The starting design is a 123-residue nanobody that sits across helix and strand residues of its target, a large polyvalent protein associated domain-containing protein from Bacillota (possibly a single domain of it). All structures and binding outcomes here are computed, not measured.

Target sequence: MMELKIASRTCRDQTGEPRTFHYALTVDTVETDTFCCENYGVRVWEDHGEDETIPGITTSASRIDELMTLLVDNRVGPAGLRDVVEDWL

Starting nanobody: QVQLQESGGGLVQPGGSLRLSCAASGFTSLFDVMSWVRQAPGEGREWVSDIRRIDEEIFYADSVKGRFTIARDNVKNTLYLLMDSLKSDDTAVYYCARGKLNLRDPRPEYDHWGQGTQVTVSS

Computed backbone of the complex, before any changes:
């Protein structure tokens, strides 16, 4: 599995404390005897905190672009990642 | 739909300044790149500057470094090129262009172009 760091975003929680989330694209190669394709996923983590990865979400580059944009723009944290991905599917 | 419309070109003397604007709607992907590209009479298009939506990374061609400044107003969806210390070599049609980052290749693939605005630098 290859991982490509995409972005980091800082927000403040309800107590005013800063929290920084990091976002990466994951890439898995799916090979058969006759063809090879890429299956994209996402990873979201916080330094010294939660770390959540959902591999193999889609083989579509345009779909993973849309998901990553949604996650980063809304500052989705690792704890909410699975719910957001499931609702987006 | 992405729509690009440039403005702000004109005639200036050497050493003068201009500010170009590009109205850009539909800039929605994290991977979007906005660029200024120019074309002098009888020549091919020459890349001038990029600004990337992700982390607002900015790049300039060597020929314009220190003289030109690219900026983007994300609230107004407007791209700017501030041109100072203009030279006759800067005479060209300036195009606003949009593309997407390719994470495996550093060059964006431009998919939308404005109509261009003329900049003429002559004494």
């Amino acid at each position: 599995m290859m991982e490509l760091k995409i972005a980091s975003r800082t927000c403040r929680d309800q107590t005013g404390e800063p929290r920084t989330f990091h976002y990466a694209l994951t890439v898995d190669t799916v090979e058969t005897d006759t063809f090879c394709c890429e299956n994209y996923g996402v990873r979201v983590w916080e330094d010294h905190g939660e770390d959540e990865t959902i591999p193999g979400i889609t083989t579509s580059a345009s779909r993973i672009d849309e998901l990553m944009t949604l996650l980063v723009d809304n500052r989705v944290g690792p704890a909410g990642l699975r719910d957001v991905v499931e609702d987006w599917l | 739909q992405v729509q690009l419309q440039e403005s702000g070109g004109g005639l200036v003397q050497p050493g003068g300044s201009l500010r170009l604007s590009c109205a850009a709607s539909g800039f929605t992907s994290l991977f979007d790149v906005m660029s200024w590209v120019r074309q002098a009479p009888g020549e091919g298009r020459e890349w001038v500057s990029d600004i990337r939506r992700i982390d607002e990374e900015i790049f300039y061609a060597d020929s314009v470094k220190g003289r030109f400044t690219i900026a983007r107003d994300n609230v107004k969806n407007t791209l700017y090129l501030l041109m100072d210390s203009l030279k006759s070599d800067d005479t060209a049609v300036y195009y606003c262009a949009r593309g997407k980052l390719n994470l495996r290749d550093p060059r964006p693939e431009y998919d939308h172009w404005g109509q261009g605005t003329q900049v003429t630098v002559s004494s």

Numbering runs sequentially along each chain, with no antibody scheme. In the binder's CDR1, Ser29 hydrogen-bonds to target Asp65, Leu30 rests on target Thr69 and Val72, and Phe31 lies against target Ile6, Asp65 and Met68. Binder Ile54 in CDR2 and Leu103 in CDR3 cover the strand around target Ile6. Salt bridges join binder Arg53, Asp55, Lys100 and Arg104 to target Asp73, Arg9, Asp65 and Glu38, respectively. Each trial mutates the best design so far, called the parent, and is compared with it.

The first trial is L30F/F31R, which changes the CDR1 residues covering target Ile6 and the helix from Asp65 to Val72. In silico, the pair should sharply lower affinity. No reliable pose emerges, and the parent stays. Arginine may put a charge on a largely nonpolar patch, or phenylalanine may crowd position 30; the trial cannot separate the two.

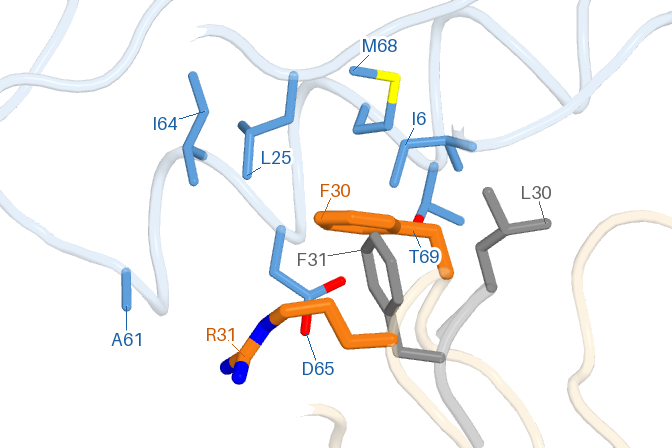
L30F/F31R near target Ile6, Asp65, Met68 and Thr69, with old side chains gray, new ones orange and target residues blue. Throughout, dashed lines are the polar contacts of just the one model drawn; some don't hold up in repeat predictions, and the text doesn't count them.

Next comes L30I/P106D. Binder Leu30 touches target Thr69 and Val72, with a backbone hydrogen bond to Thr69, while Pro106 in CDR3 has no lasting contact. The pair is a predicted gain for binding and is carried forward. Ile30 keeps those interactions and also reaches target Ile6 and Met68, whereas Asp106 finds no steady partner. Isoleucine's branched shape may suit this hydrophobic surface, though neither mutation is tested alone.

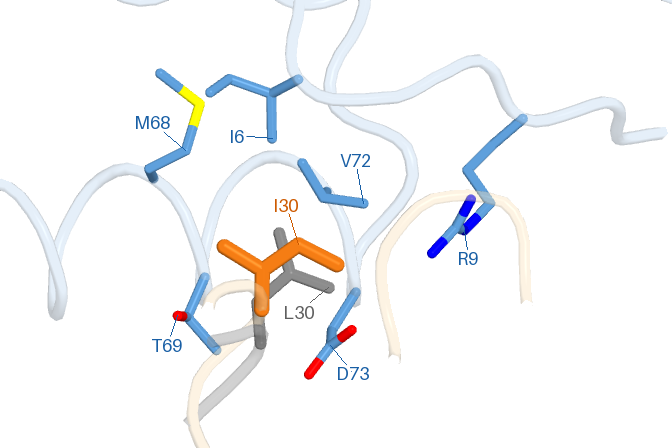
L30I among target Ile6, Met68, Thr69 and Val72.

S29L/E57K replaces the serine that hydrogen-bonds to target Asp65 and reverses the charge of a CDR2 residue with no persistent contact. Against the target, it is expected to make a far worse binder, and it is dropped. The complex cannot be modelled with confidence, so no contacts show which mutation is responsible.

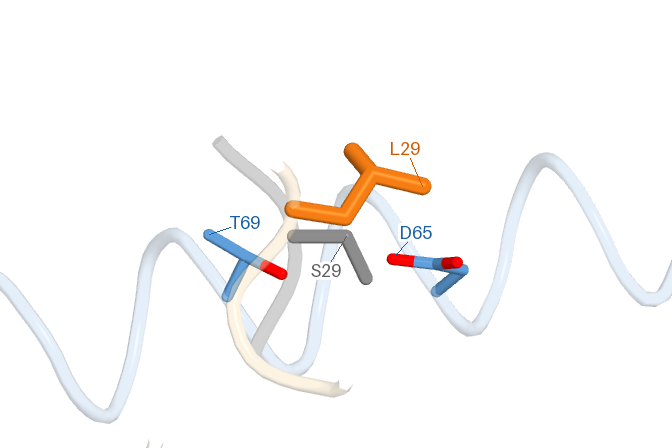
S29L laid onto the parent's pose, beside target Asp65 and Thr69.

R53K/I54V shortens two CDR2 side chains. In the parent, Arg53 forms a salt bridge with target Asp73 and a backbone hydrogen bond to target Arg9, and Ile54 leans on target Ile6. The prediction is strongly unfavorable, so the parent stands. There is no dependable pose to inspect. Lysine keeps the charge but may lack arginine's reach and hydrogen-bonding geometry, while valine offers less nonpolar surface.

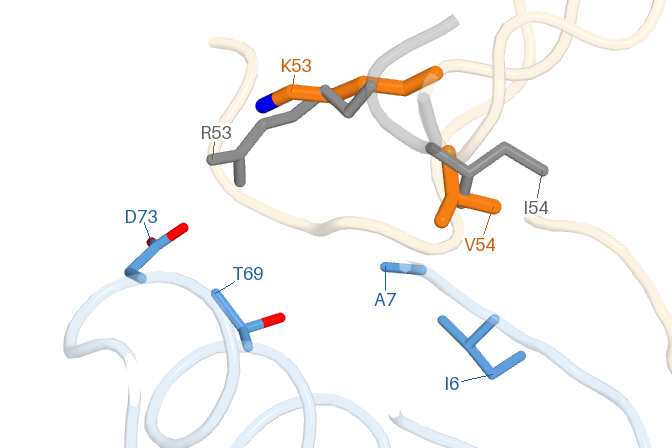
R53K/I54V near target Ile6, Ala7 and Asp73.

I54W/R104H changes the CDR2 residue on target Ile6 and the CDR3 arginine paired with target Glu38. Predicted affinity improves, and this variant becomes the parent. Trp54 stays on Ile6 and adds a backbone hydrogen bond to target Arg9, while His104 hydrogen-bonds to Glu38. Elsewhere, binder Leu103 moves from target Leu4 to Leu25, binder Arg53 loses its bond to Arg9, and binder Ile30 leaves Ile6. The broad indole ring may cover the strand better, but the gain belongs to the pair.

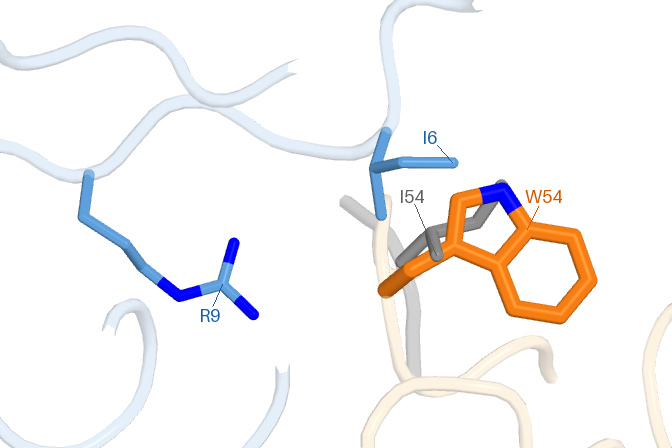
I54W beside target Ile6 and Arg9.

D55G/L103V removes a CDR2 side chain that now has no steady contact and trims the leucine lying on target Leu25. In silico, this should lower affinity, and it is not kept. Val103 meets target Leu4 and Val27, and the pose shifts: binder Ile30 moves from target Thr69 toward Asp65 and Ile6, and binder Ser29 loses its hydrogen bond. Glycine may loosen CDR2, or valine may be too short to seat CDR3 as leucine does.

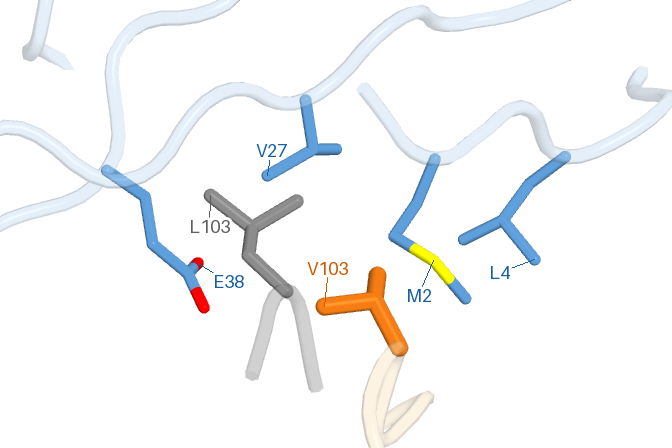
L103V near target Leu4, Val27 and Glu38, with the parent laid onto the new pose.

W54I/L103I puts isoleucine in place of both the tryptophan at target Ile6 and Arg9 and the leucine at target Leu25. It is a computed loss for binding, leaving the parent unchanged. Ile54 still touches Ile6, but the backbone bond to Arg9 passes back to binder Arg53. Ile103 touches target Leu4 as well as Leu25. Losing the large ring is a plausible cost, although this trial alone cannot assign it.

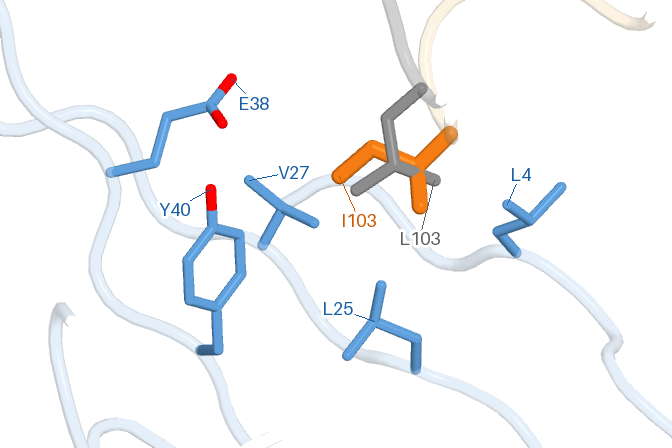
L103I among target Leu4, Leu25, Val27 and Tyr40.

D106L swaps a CDR3 aspartate with no stable target contact for a hydrophobic residue. The modelled effect is favorable, and Leu106 joins the parent. It only grazes target Leu4, which hardly explains the gain. Removing a negative charge from the loop that engages target Glu38 and nearby nonpolar residues may also help.

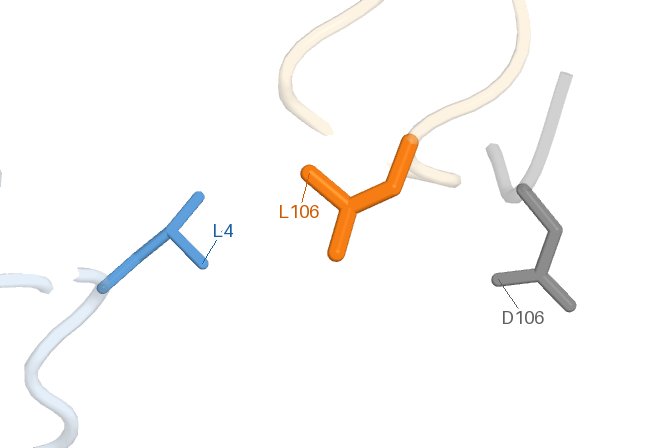
D106L beside target Leu4, with the previous parent laid onto the new pose.

S29L is now tried alone, removing the hydroxyl that bonds to target Asp65. Predicted affinity worsens greatly, and the mutation is discarded. The binder has no trustworthy placement. With the other loops as they are in this parent, a small polar residue seems to help seat CDR1.

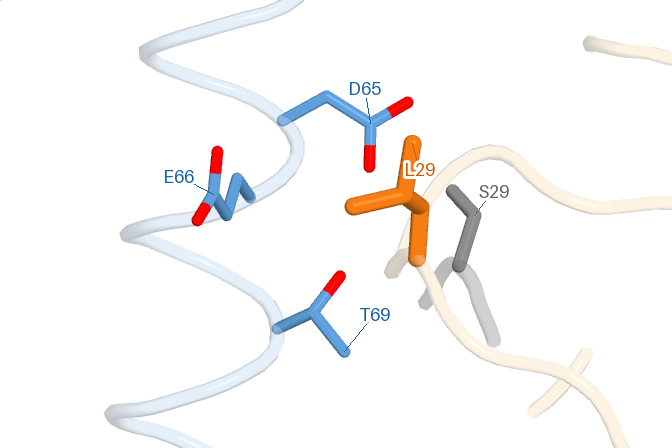
S29L overlaid on the parent's pose, near target Asp65, Glu66 and Thr69.

S29L/H104R combines that same change opposite target Asp65 with a return to arginine where histidine bonds to target Glu38. In silico, it should lower affinity steeply, so the parent is retained. Again no convincing pose forms. The chance to restore a salt bridge apparently does not offset Leu29.

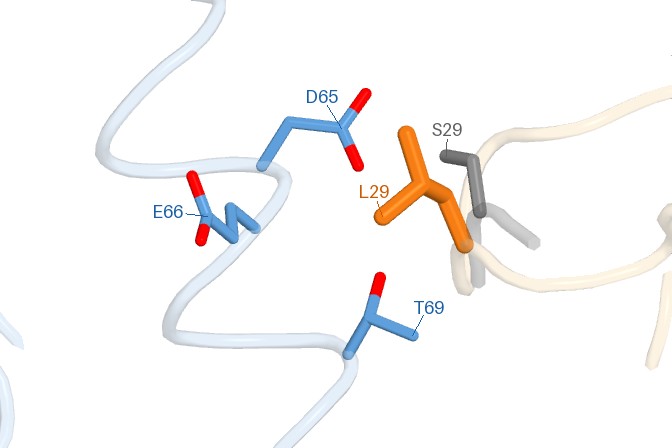
S29L from the S29L/H104R variant, laid onto the parent's pose near target Asp65, Glu66 and Thr69.

D55F places an aromatic ring at a CDR2 position that only brushes target Ile6. It makes for a far worse binder in the prediction and is set aside. Phe55 finds no lasting contact, and the pose shifts, with binder Ile30 leaving target Thr69 and Val72 for Ile6 and Asp65. A similar slide accompanies D55G/L103V, suggesting that Asp55 supports the pose indirectly.

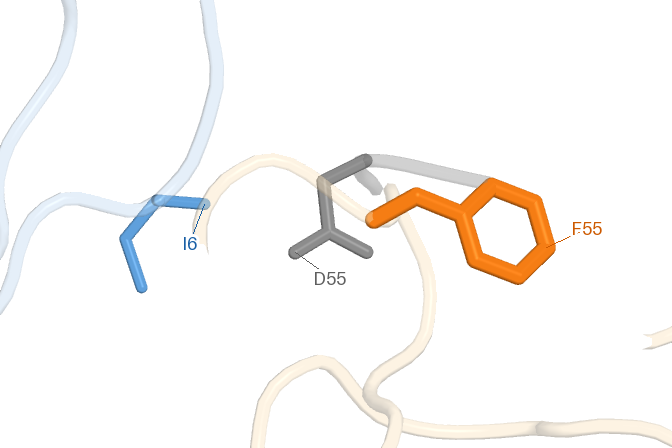
D55F near target Ile6.

S29D/F31N alters the serine bonded to target Asp65 and the ring lying on target Ile6, Asp65 and Met68. The computed result is highly unfavorable, and neither mutation is kept. Without a credible pose, the reasons are inferred from chemistry: aspartate could repel Asp65, and asparagine cannot supply phenylalanine's hydrophobic surface.

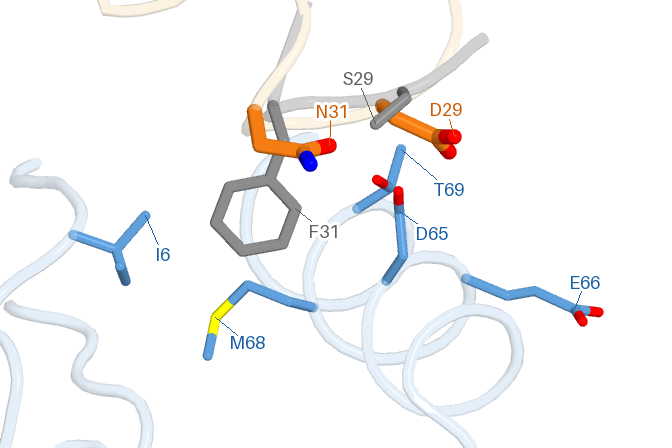
S29D/F31N laid onto the parent's pose, near target Ile6, Asp65 and Met68.

S29L/W54I replaces the serine at target Asp65 together with the tryptophan at target Ile6 and Arg9. Predicted affinity is roughly maintained, and the parent stays. Leu29 lies against target Asp65, Glu66 and Thr69, while Ile54 touches Ile6. Binder Ile30 and Phe31 gain backbone hydrogen bonds to Asp65, although binder Asp32 brings a like charge close to it. Leucine can therefore fit at position 29, perhaps because a smaller residue at 54 lets CDR1 settle differently. The effects of mutations need not add up.

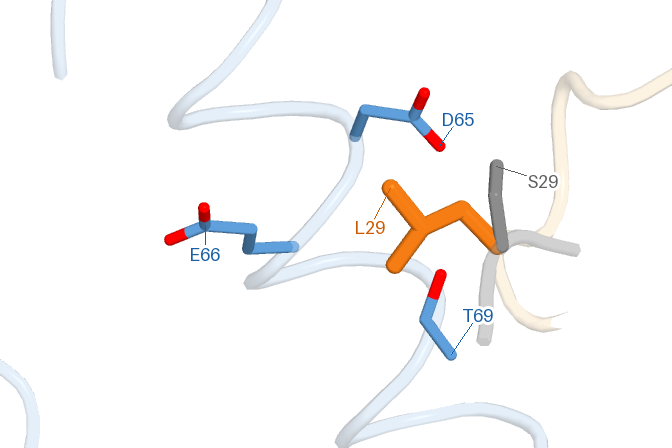
S29L against target Asp65, Glu66 and Thr69.

K100H/L103V changes two CDR3 residues, the lysine paired with target Asp65 and the leucine on target Leu25. In silico, affinity should fall substantially, and the variant is dropped. His100 makes a hydrogen bond in place of the salt bridge, and Val103 touches target Leu4 and Leu25. Mostly uncharged histidine probably complements Asp65 less well, but valine, also present in an earlier loss, may share the cost.

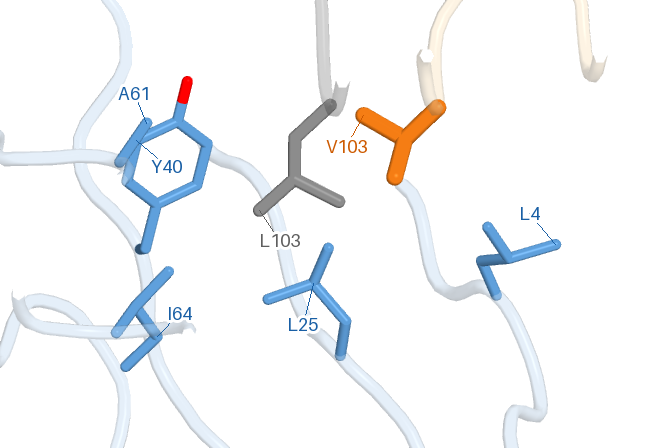
L103V among target Leu4, Leu25, Tyr40 and Ile64.

L103I alone moves the branch point of the side chain on target Leu25. It is predicted to be about binding-neutral, so leucine remains. Ile103 adds target Leu4, binder Ile30 regains target Ile6, and binder His104 settles against target Glu38, all without clear benefit. This suggests that W54I drives the loss with W54I/L103I, although that trial uses an earlier parent.

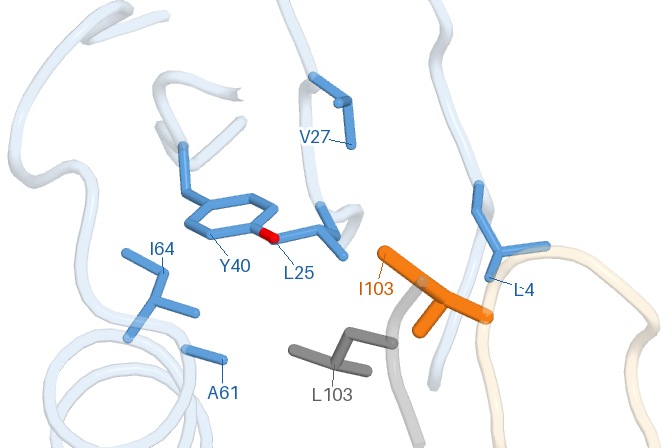
L103I near target Leu4, Leu25, Val27 and Ile64.

F31D/W54P replaces two aromatic residues, one on target Ile6, Asp65 and Met68, the other at target Ile6 and Arg9. The expected result is a far worse binder, and the parent is kept. No well-defined complex emerges. Aspartate would bring a negative charge toward Asp65 and a nonpolar patch, while proline could distort the CDR2 backbone.

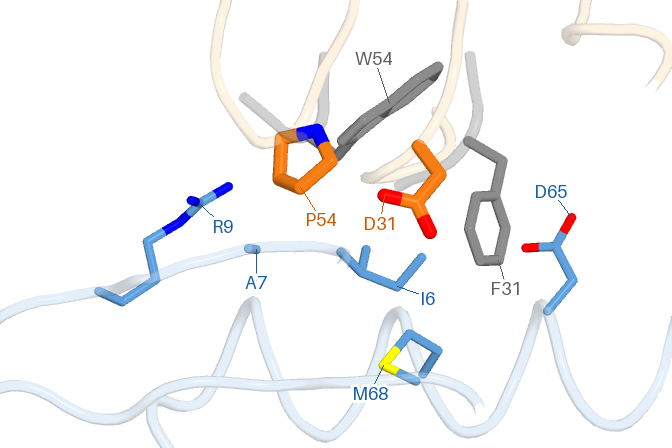
F31D/W54P laid onto the parent's pose, near target Ile6, Arg9, Asp65 and Met68.

The best design overall is the parent formed by D106L, which carries L30I/I54W/R104H/P106L relative to the start. It is predicted to bind far better than the starting nanobody, and its interface is modelled with confidence.

Final nanobody: QVQLQESGGGLVQPGGSLRLSCAASGFTSIFDVMSWVRQAPGEGREWVSDIRRWDEEIFYADSVKGRFTIARDNVKNTLYLLMDSLKSDDTAVYYCARGKLNLHDLRPEYDHWGQGTQVTVSS

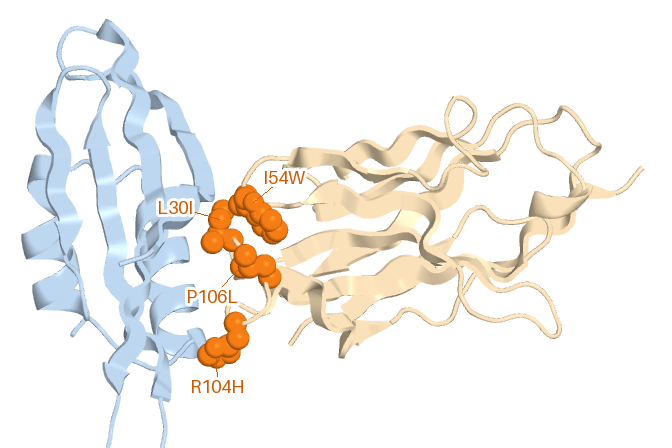
The final complex, with the target pale blue, the binder pale orange and side chains that differ from the start as orange spheres.

For this target, the predictions favor a hydrophobic center with polar partners around it. In the binder, branched Ile30 covers target Met68, Thr69 and Val72, aromatic Phe31 spans target Ile6 and the helix, and Trp54 rests on Ile6 with a backbone bond to target Arg9. Leucine or isoleucine at binder position 103 suits target Leu25, and leucine is preferred to aspartate at 106. The target's acidic residues are met by positive charges or hydrogen-bond donors: Asp65 by binder Ser29 and Lys100, Asp73 by binder Arg53, and Glu38 by binder His104.

The predictions argue against phenylalanine at binder position 55, and against leucine at 29 while Trp54 is present. On the less certain evidence of paired mutations, they also disfavor polar or charged residues at 31, valine at 103, valine or proline at 54, and replacing Arg53 or Lys100.